# Designing a minibinder for a Phenylobacterium response regulator

How do you cover an oily patch that has charges around its edge? This site on a response regulator from Phenylobacterium sp. offers leucine, isoleucine and methionine on a helix, proline and tyrosine on a nearby loop, and a mostly acidic border. Burying nonpolar surface is generally favorable, but taking water away from a charge has a cost.

Target sequence: MDLRLKPIVLVVEDEALIRMLAVSAFLDEGFEVLEVKHAAQARDVHGRATQVHLLFTDVSAPGEMNGIELAEELKARAPALQVIITSARPLLRAVDHLPATFVIKPYDAESVCKTGRALLAA

Starting binder, 69 residues long: MSESEVESILEQLRELAERAAERGDGRRGRLIRRMYSSFAEPIRSGDEERVERFAERLKGFIRREARRQ

Modelled complex:
Amino acid sequence: MDLRLKPIVLVVEDEALIRMLAVSAFLDEGFEVLEVKHAAQARDVHGRATQVHLLFTDVSAPGEMNGIELAEELKARAPALQVIITSARPLLRAVDHLPATFVIKPYDAESVCKTGRALLAA
Amino acid sequence: MSESEVESILEQLRELAERAAERGDGRRGRLIRRMYSSFAEPIRSGDEERVERFAERLKGFIRREARRQ
């Protein structure tokens, strides 16, 4: 991937402070950042022909669907989408068929964002 | 977490937001001010668990942001 291109990350997080910390970290790693509180908003943003390269979502994002369901839907629509899912619980091995990176909380925001950039460079 | 530690985090966020604005980075300054407001809310509501969680995340952010500015 051309590192001069500005990849777009979609951040899905209902807690405002946690969302802003993620936004700050992704901005520092050179991403353009789209942020939403709920999975339904994420579906809407993705469906408006905005090209999103990375989905960063909490597994427990509030609304009618969780972060795993959101990732499955968006990945089916755009198979090149890279996905990072965060969770407070170490039990996230139930989704063997979802090509996603799973990160246990608490996480180092800089490290996770660098992981996101590396996924896009692969 | 002590009240003086909470006050220190809030003051550092205020200072970092001001420094960002002084550098001409208004977007960064506004983002940090949003962090300040979001941290102040659970303090006012007495949500000690959220205050502790947010404080730990903010300490990491403050350290990193101070290096960048």

The binder meets the site with its second and third helices. Each mutant is made from the running best, initially this starting design, and compared with it. All structures and binding effects here are computed, and none has been tested by experiment.

1. What does M35F do in the binder's second helix? Result: The mutant is predicted to bind worse. M35 rests against target L17, M20 and L21, and phenylalanine keeps those neighbors while also reaching target S24. A rigid ring may fit here less comfortably than flexible methionine, despite the added contact.

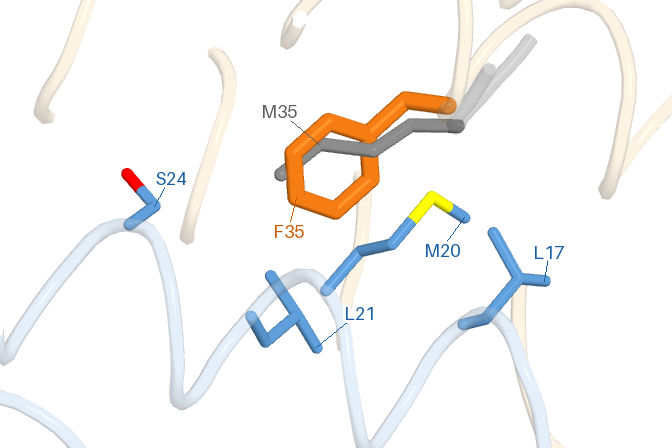
M35F beside target L17, M20, L21 and S24, with the old side chain gray, the new one orange and target residues blue. Throughout, dashed lines are the polar contacts of just the one model drawn; only those that persist from model to model count as bonds in the text.

2. What happens when R27P and R28I enter the second helix together? Result: Predicted binding is much worse. Binder R27 only grazes target L27, but R28 hydrogen-bonds to target S24 and forms a salt bridge with target D28. The mutant cannot be placed reliably on the target. Proline may disrupt the helix, and isoleucine cannot make those polar bonds, so either could be responsible.

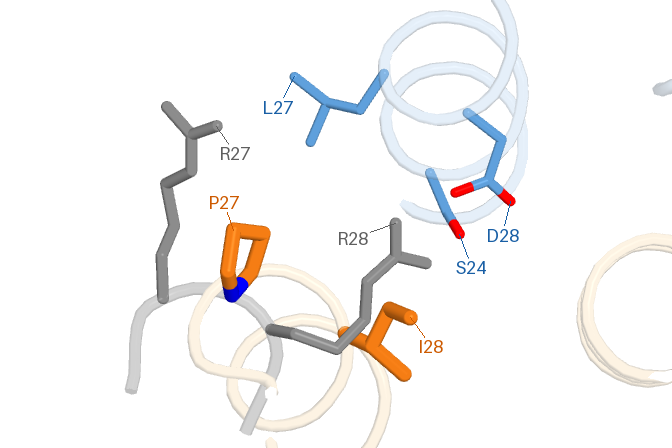
R27P and R28I overlaid on the earlier pose, with target S24, L27 and D28.

3. How does R57M fare in the third helix? Result: It is predicted to bind much better and becomes the running best. Arginine touches target L21, whereas methionine also reaches target I18, P106 and Y107. An uncharged, flexible chain plausibly suits this largely nonpolar space between helix and loop. Binder E56 also gains contact with target P106, and binder R34 no longer sits near the like charge of target R19.

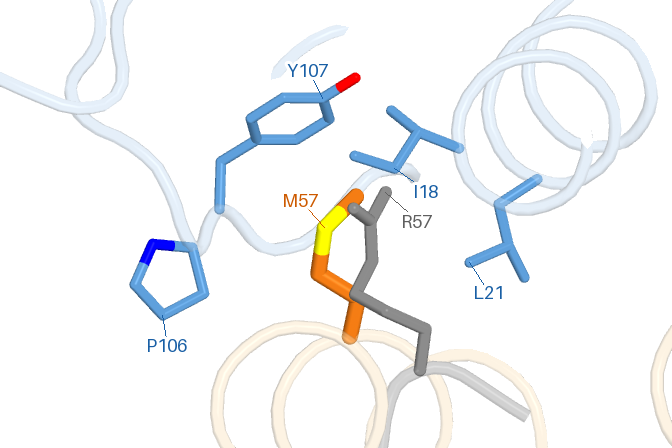
R57M among target I18, L21, P106 and Y107.

4. What about M57T with R67D, both in the third helix? Result: This pair is predicted to bind much worse. Threonine retains target L21 but loses I18, P106 and Y107, probably because it is too short. Aspartate also gives up binder R67's salt bridge to target E110, so the loss cannot be assigned to one substitution.

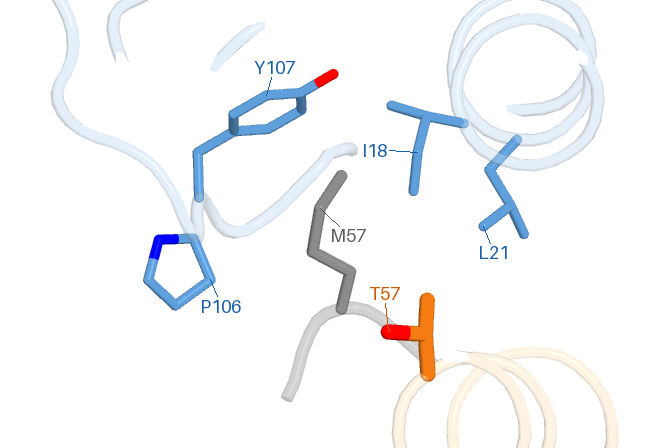
M57T with target I18, L21, P106 and Y107.

5. Does S45A in the second helix make a difference? Result: The mutant is expected to bind worse. Neither serine nor alanine touches the target consistently, yet the binder shifts, and its E56 and M57 lose target P106. The local contacts do not explain the movement.

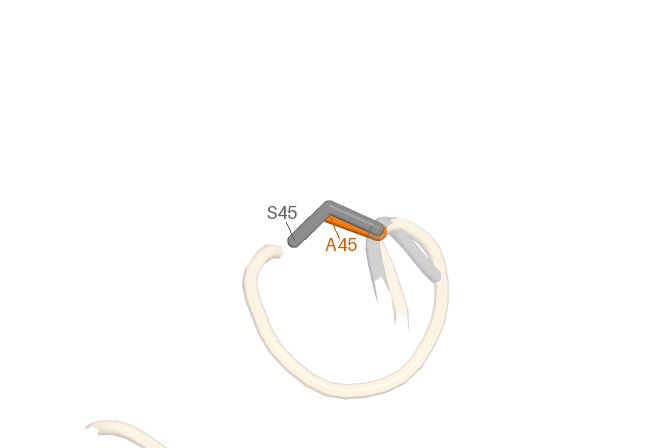
S45A with the old binder overlaid on the new pose and no target residue near enough to draw.

6. How does M35F behave now that the binder carries M57? Result: Predicted binding is about the same, and M35 stays. Both side chains lie against target L17, M20 and L21. Set beside mutant 1, this suggests that the ring's cost depends on the surrounding interface.

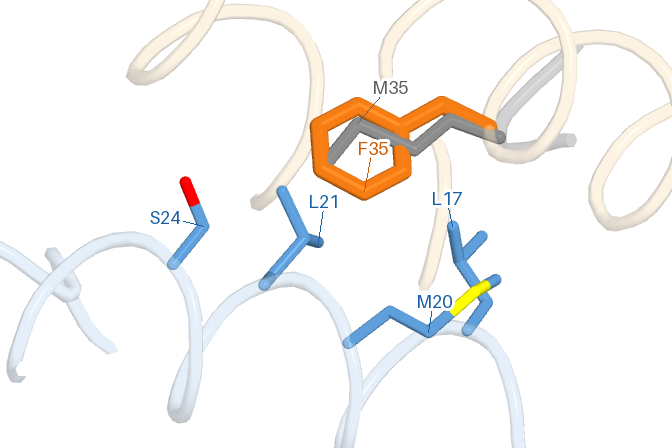
M35F alongside target L17, M20, L21 and S24.

7. What follows from combining M57E and R64T in the third helix? Result: The combination is predicted to bind much worse. Of methionine's partners, glutamate keeps only target L21, and its charge is probably unwelcome among nonpolar groups. Threonine loses binder R64's contacts with target A25 and E110 and its salt bridge to target D28. Both changes may contribute.

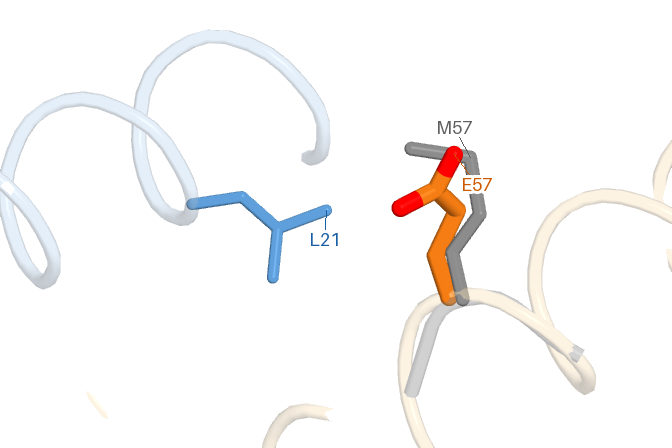
M57E near target L21, with the old binder overlaid on the new pose.

8. What does F54S do to the third helix's interface? Result: Predicted binding is essentially unchanged, so F54 remains. The ring covers target E15, L17 and I18, which serine hardly reaches. Binder F39 now meets target L17 and binder R50 leans against target E15, which may compensate.

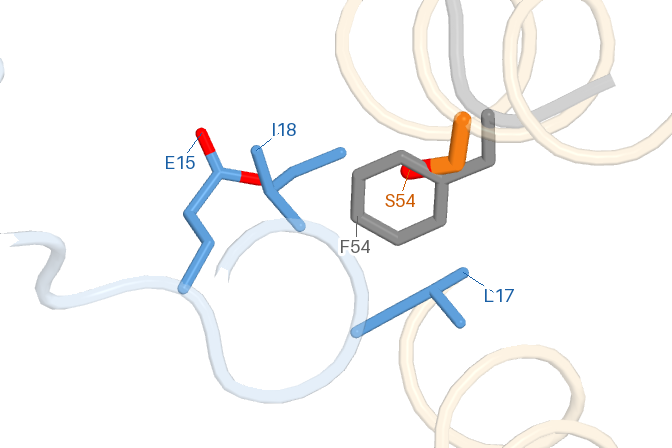
F54S beside target E15, L17 and I18.

9. How does the third helix respond to R50G? Result: The mutant is predicted to bind much worse. Glycine removes binder R50's salt bridge to target E15. Although binder R53 takes up that pairing, binder M57 loses target P106 and binder L58 loses target L21. The original bridge may help position the helix, and glycine may also loosen it.

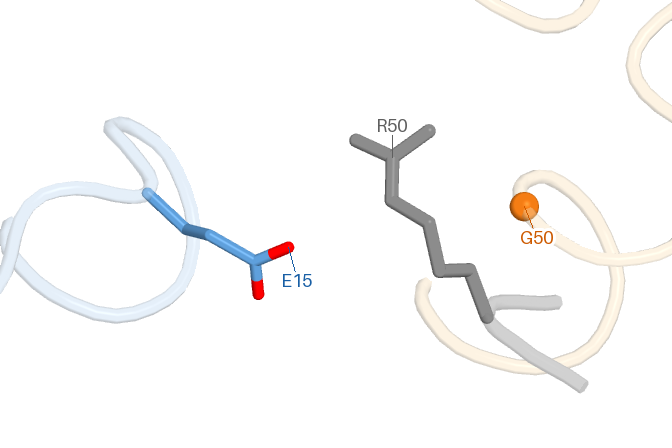
R50G with target E15.

10. What comes of S38R in the second helix? Result: Much worse binding is predicted. The small serine sits against target L17, while the arginine mutant has no dependable bound arrangement. A long, charged chain may be hard to accommodate beside that leucine.

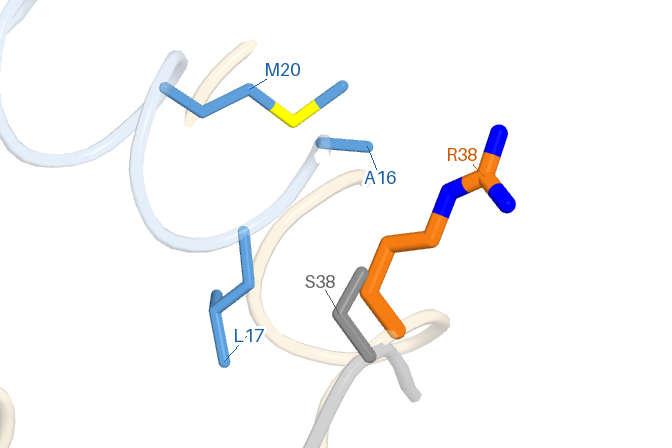
S38R near target A16, L17 and M20.

11. What if F54M is paired with R67S? Result: The pair is predicted to bind about as well as the running best and is not kept. Methionine holds target E15 and L17 but loses I18, and serine drops the bridge to target E110. Binder F39 again meets target L17, possibly making up for lost packing.

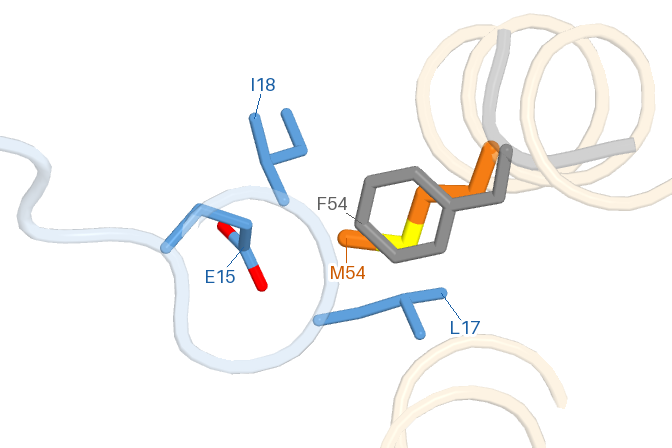
F54M against target E15, L17 and I18.

12. Does R67K alone change anything? Result: Predicted binding stays about level, and R67 is retained. Lysine preserves the positive charge but not the salt bridge to target E110. That bridge, near the binder's end, therefore seems to contribute little, perhaps because water competes for both charges.

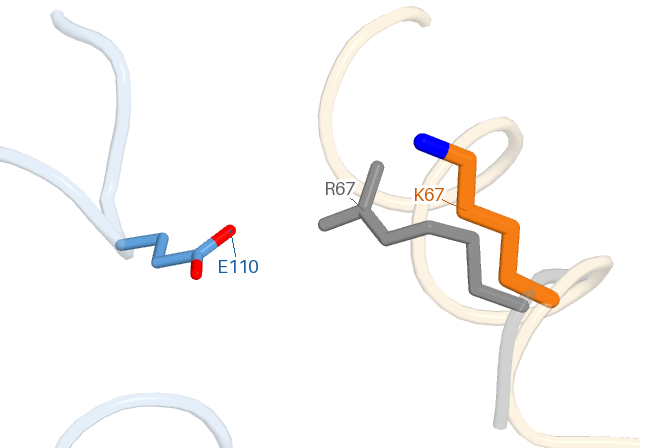
R67K with target E110.

13. How do M35L and R50E act together? Result: The mutant is predicted to bind much worse. Leucine keeps target M20 and L21 but loses L17. Glutamate replaces the salt bridge to target E15 with neighboring negative charges. Repulsion is a likely contributor, though neither substitution is tested alone.

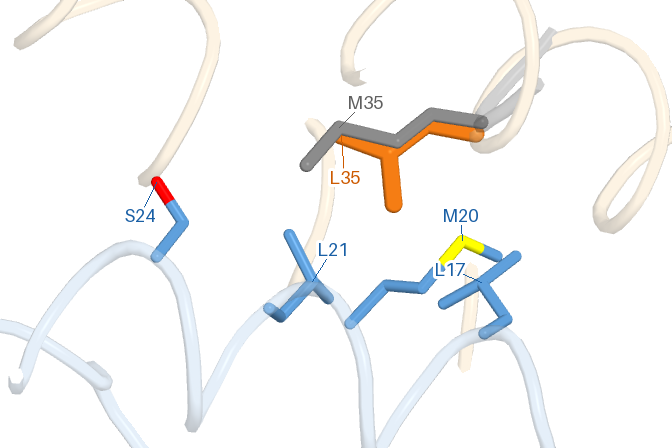
M35L among target L17, M20, L21 and S24.

14. What is the effect of F54W? Result: It is predicted to bind worse. Tryptophan maintains contact with target E15, L17 and I18 and adds a hydrogen bond to E15. However, binder R53 replaces R50 as that glutamate's salt-bridge partner, as in mutant 9. The larger ring may disturb a pairing worth more than the new bond.

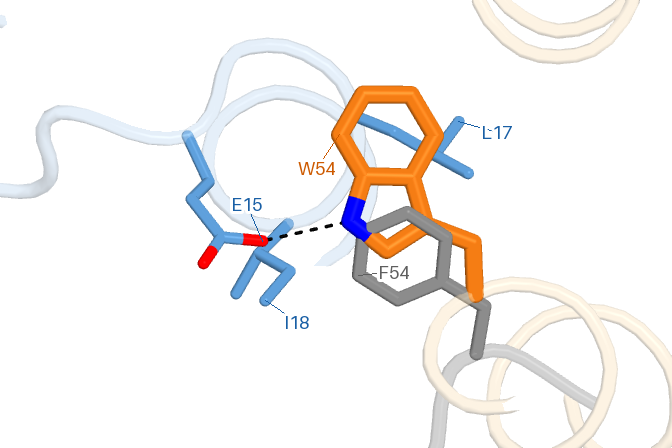
F54W beside target E15, L17 and I18.

15. Where does R34G in the second helix, together with M57F, lead? Result: Predicted binding is worse. Glycine nearly loses binder R34's contact with target M20 and may weaken the helix. Phenylalanine keeps all of methionine's partners and adds target K105, so the ring cannot be singled out as the cause.

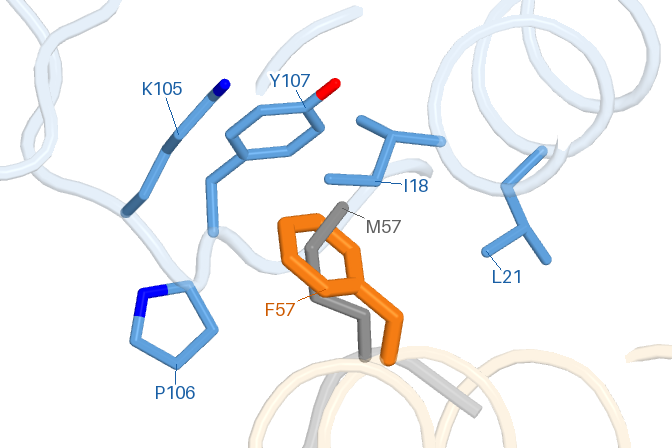
M57F with target I18, L21, K105, P106 and Y107.

16. What do F39Q in the second helix and R67D produce? Result: The mutant is expected to bind worse. Glutamine contacts target L17, which F39 only brushes, while binder M35 and S38 lose that leucine. Aspartate forfeits the bridge to target E110. Mutant 12 suggests that bridge is dispensable, so disturbed packing is a plausible cause, although the added negative charge may matter too.

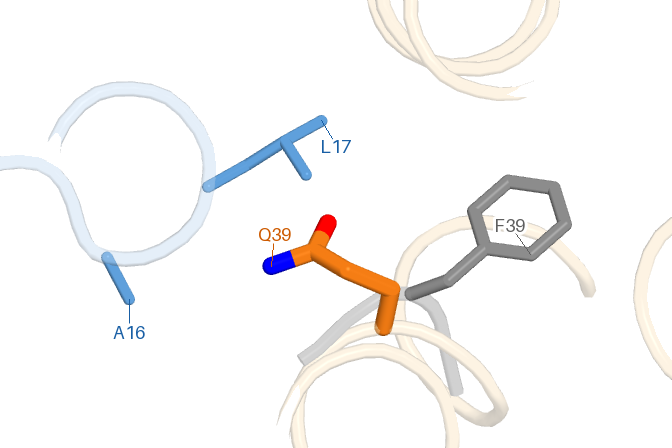
F39Q near target A16 and L17, with the old binder overlaid on the new pose.

17. How do R50K and R53L fare in the third helix? Result: Together they are predicted to bind much better, giving a new running best. Lysine preserves the salt bridge to target E15. Binder R53 only skims target I18 and P106, whereas leucine settles against target K105 and P106. Binder R64 also gains a bridge to target E110. Nonpolar packing on the loop is a plausible explanation, but the credit belongs to the pair.

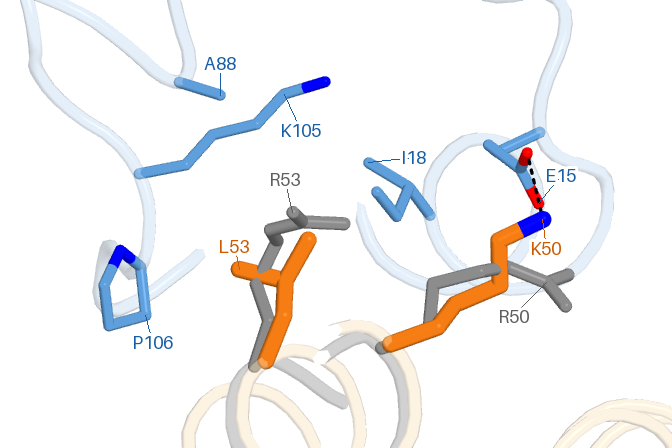
R50K and R53L with target E15, I18, A88, K105 and P106.

18. What happens with R64K? Result: No appreciable change in binding is predicted, and R64 stays. Arginine pairs with target E110, while lysine pairs with both target D28 and E110. Binder R28 loses its own bridge to target D28, so the gain and loss may cancel.

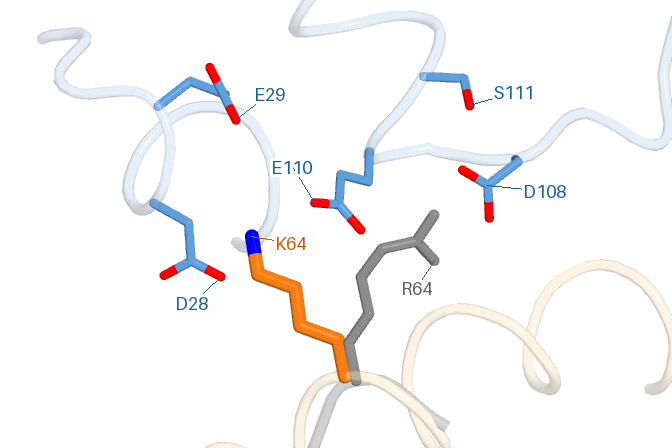
R64K among target D28, E29, D108, E110 and S111.

19. How does F54L compare? Result: It is predicted to bind about equally well and is not carried forward. Leucine retains target L17 and I18 but gives up E15. As with the other smaller replacements here, binder F39 gains contact with target L17 and may compensate.

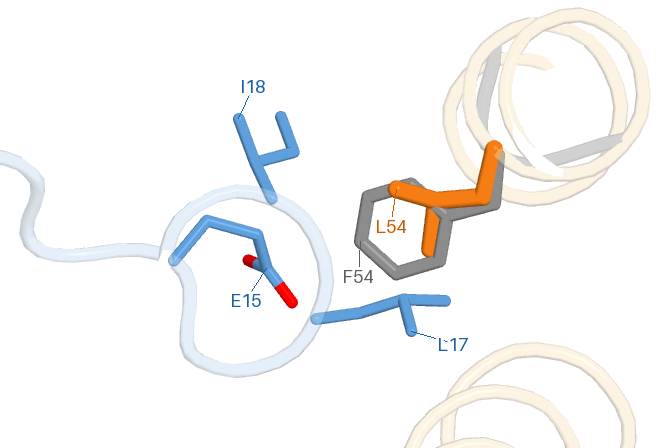
F54L against target E15, L17 and I18.

The overall best is mutant 17, which carries R50K, R53L and R57M. It is predicted to bind much better than the starting design, and its interface is modeled with confidence.

Final sequence: MSESEVESILEQLRELAERAAERGDGRRGRLIRRMYSSFAEPIRSGDEEKVELFAEMLKGFIRREARRQ

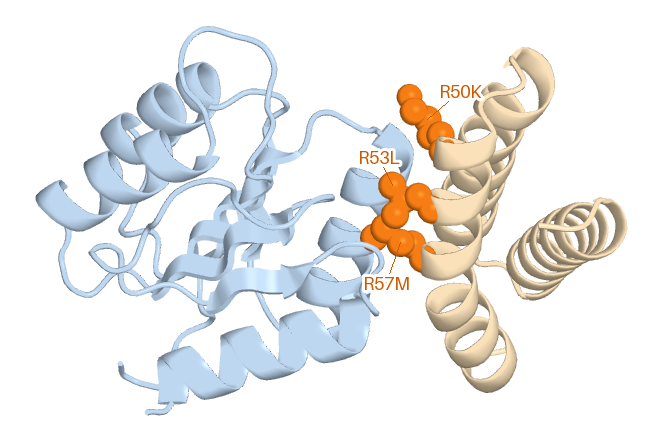
The whole final complex, with the target pale blue, the binder pale orange and the R50K, R53L and R57M side chains as orange spheres.

The predictions favor a nonpolar center that extends from the target's helix onto its neighboring loop. Binder L31, M35, L58 and F61 together cover target L17, M20 and L21, with the small S38 alongside. The clearest single gain is methionine at binder position 57, which reaches target I18, P106 and Y107. Leucine at 53 extends the loop contact, though it is tested only with lysine at 50. Position 54 accepts phenylalanine, leucine, methionine or even serine, but tryptophan is disfavored.

Around that center, the favored design sets positive side chains against the target's acids: binder K50 with target E15, binder R28 and R68 with target D28, and binder R64 with target E110. Lysine serves about as well at 64, and a salt bridge from 67 appears optional.

The predictions argue against glycine at binder position 50, arginine at 38 and, for unclear reasons, alanine at 45. Paired substitutions also caution against an acid at 50, a short polar or acidic residue at 57, and proline or glycine in the second helix. Extra contacts alone do not ensure better predicted binding, so judge each by its chemistry and by what it displaces.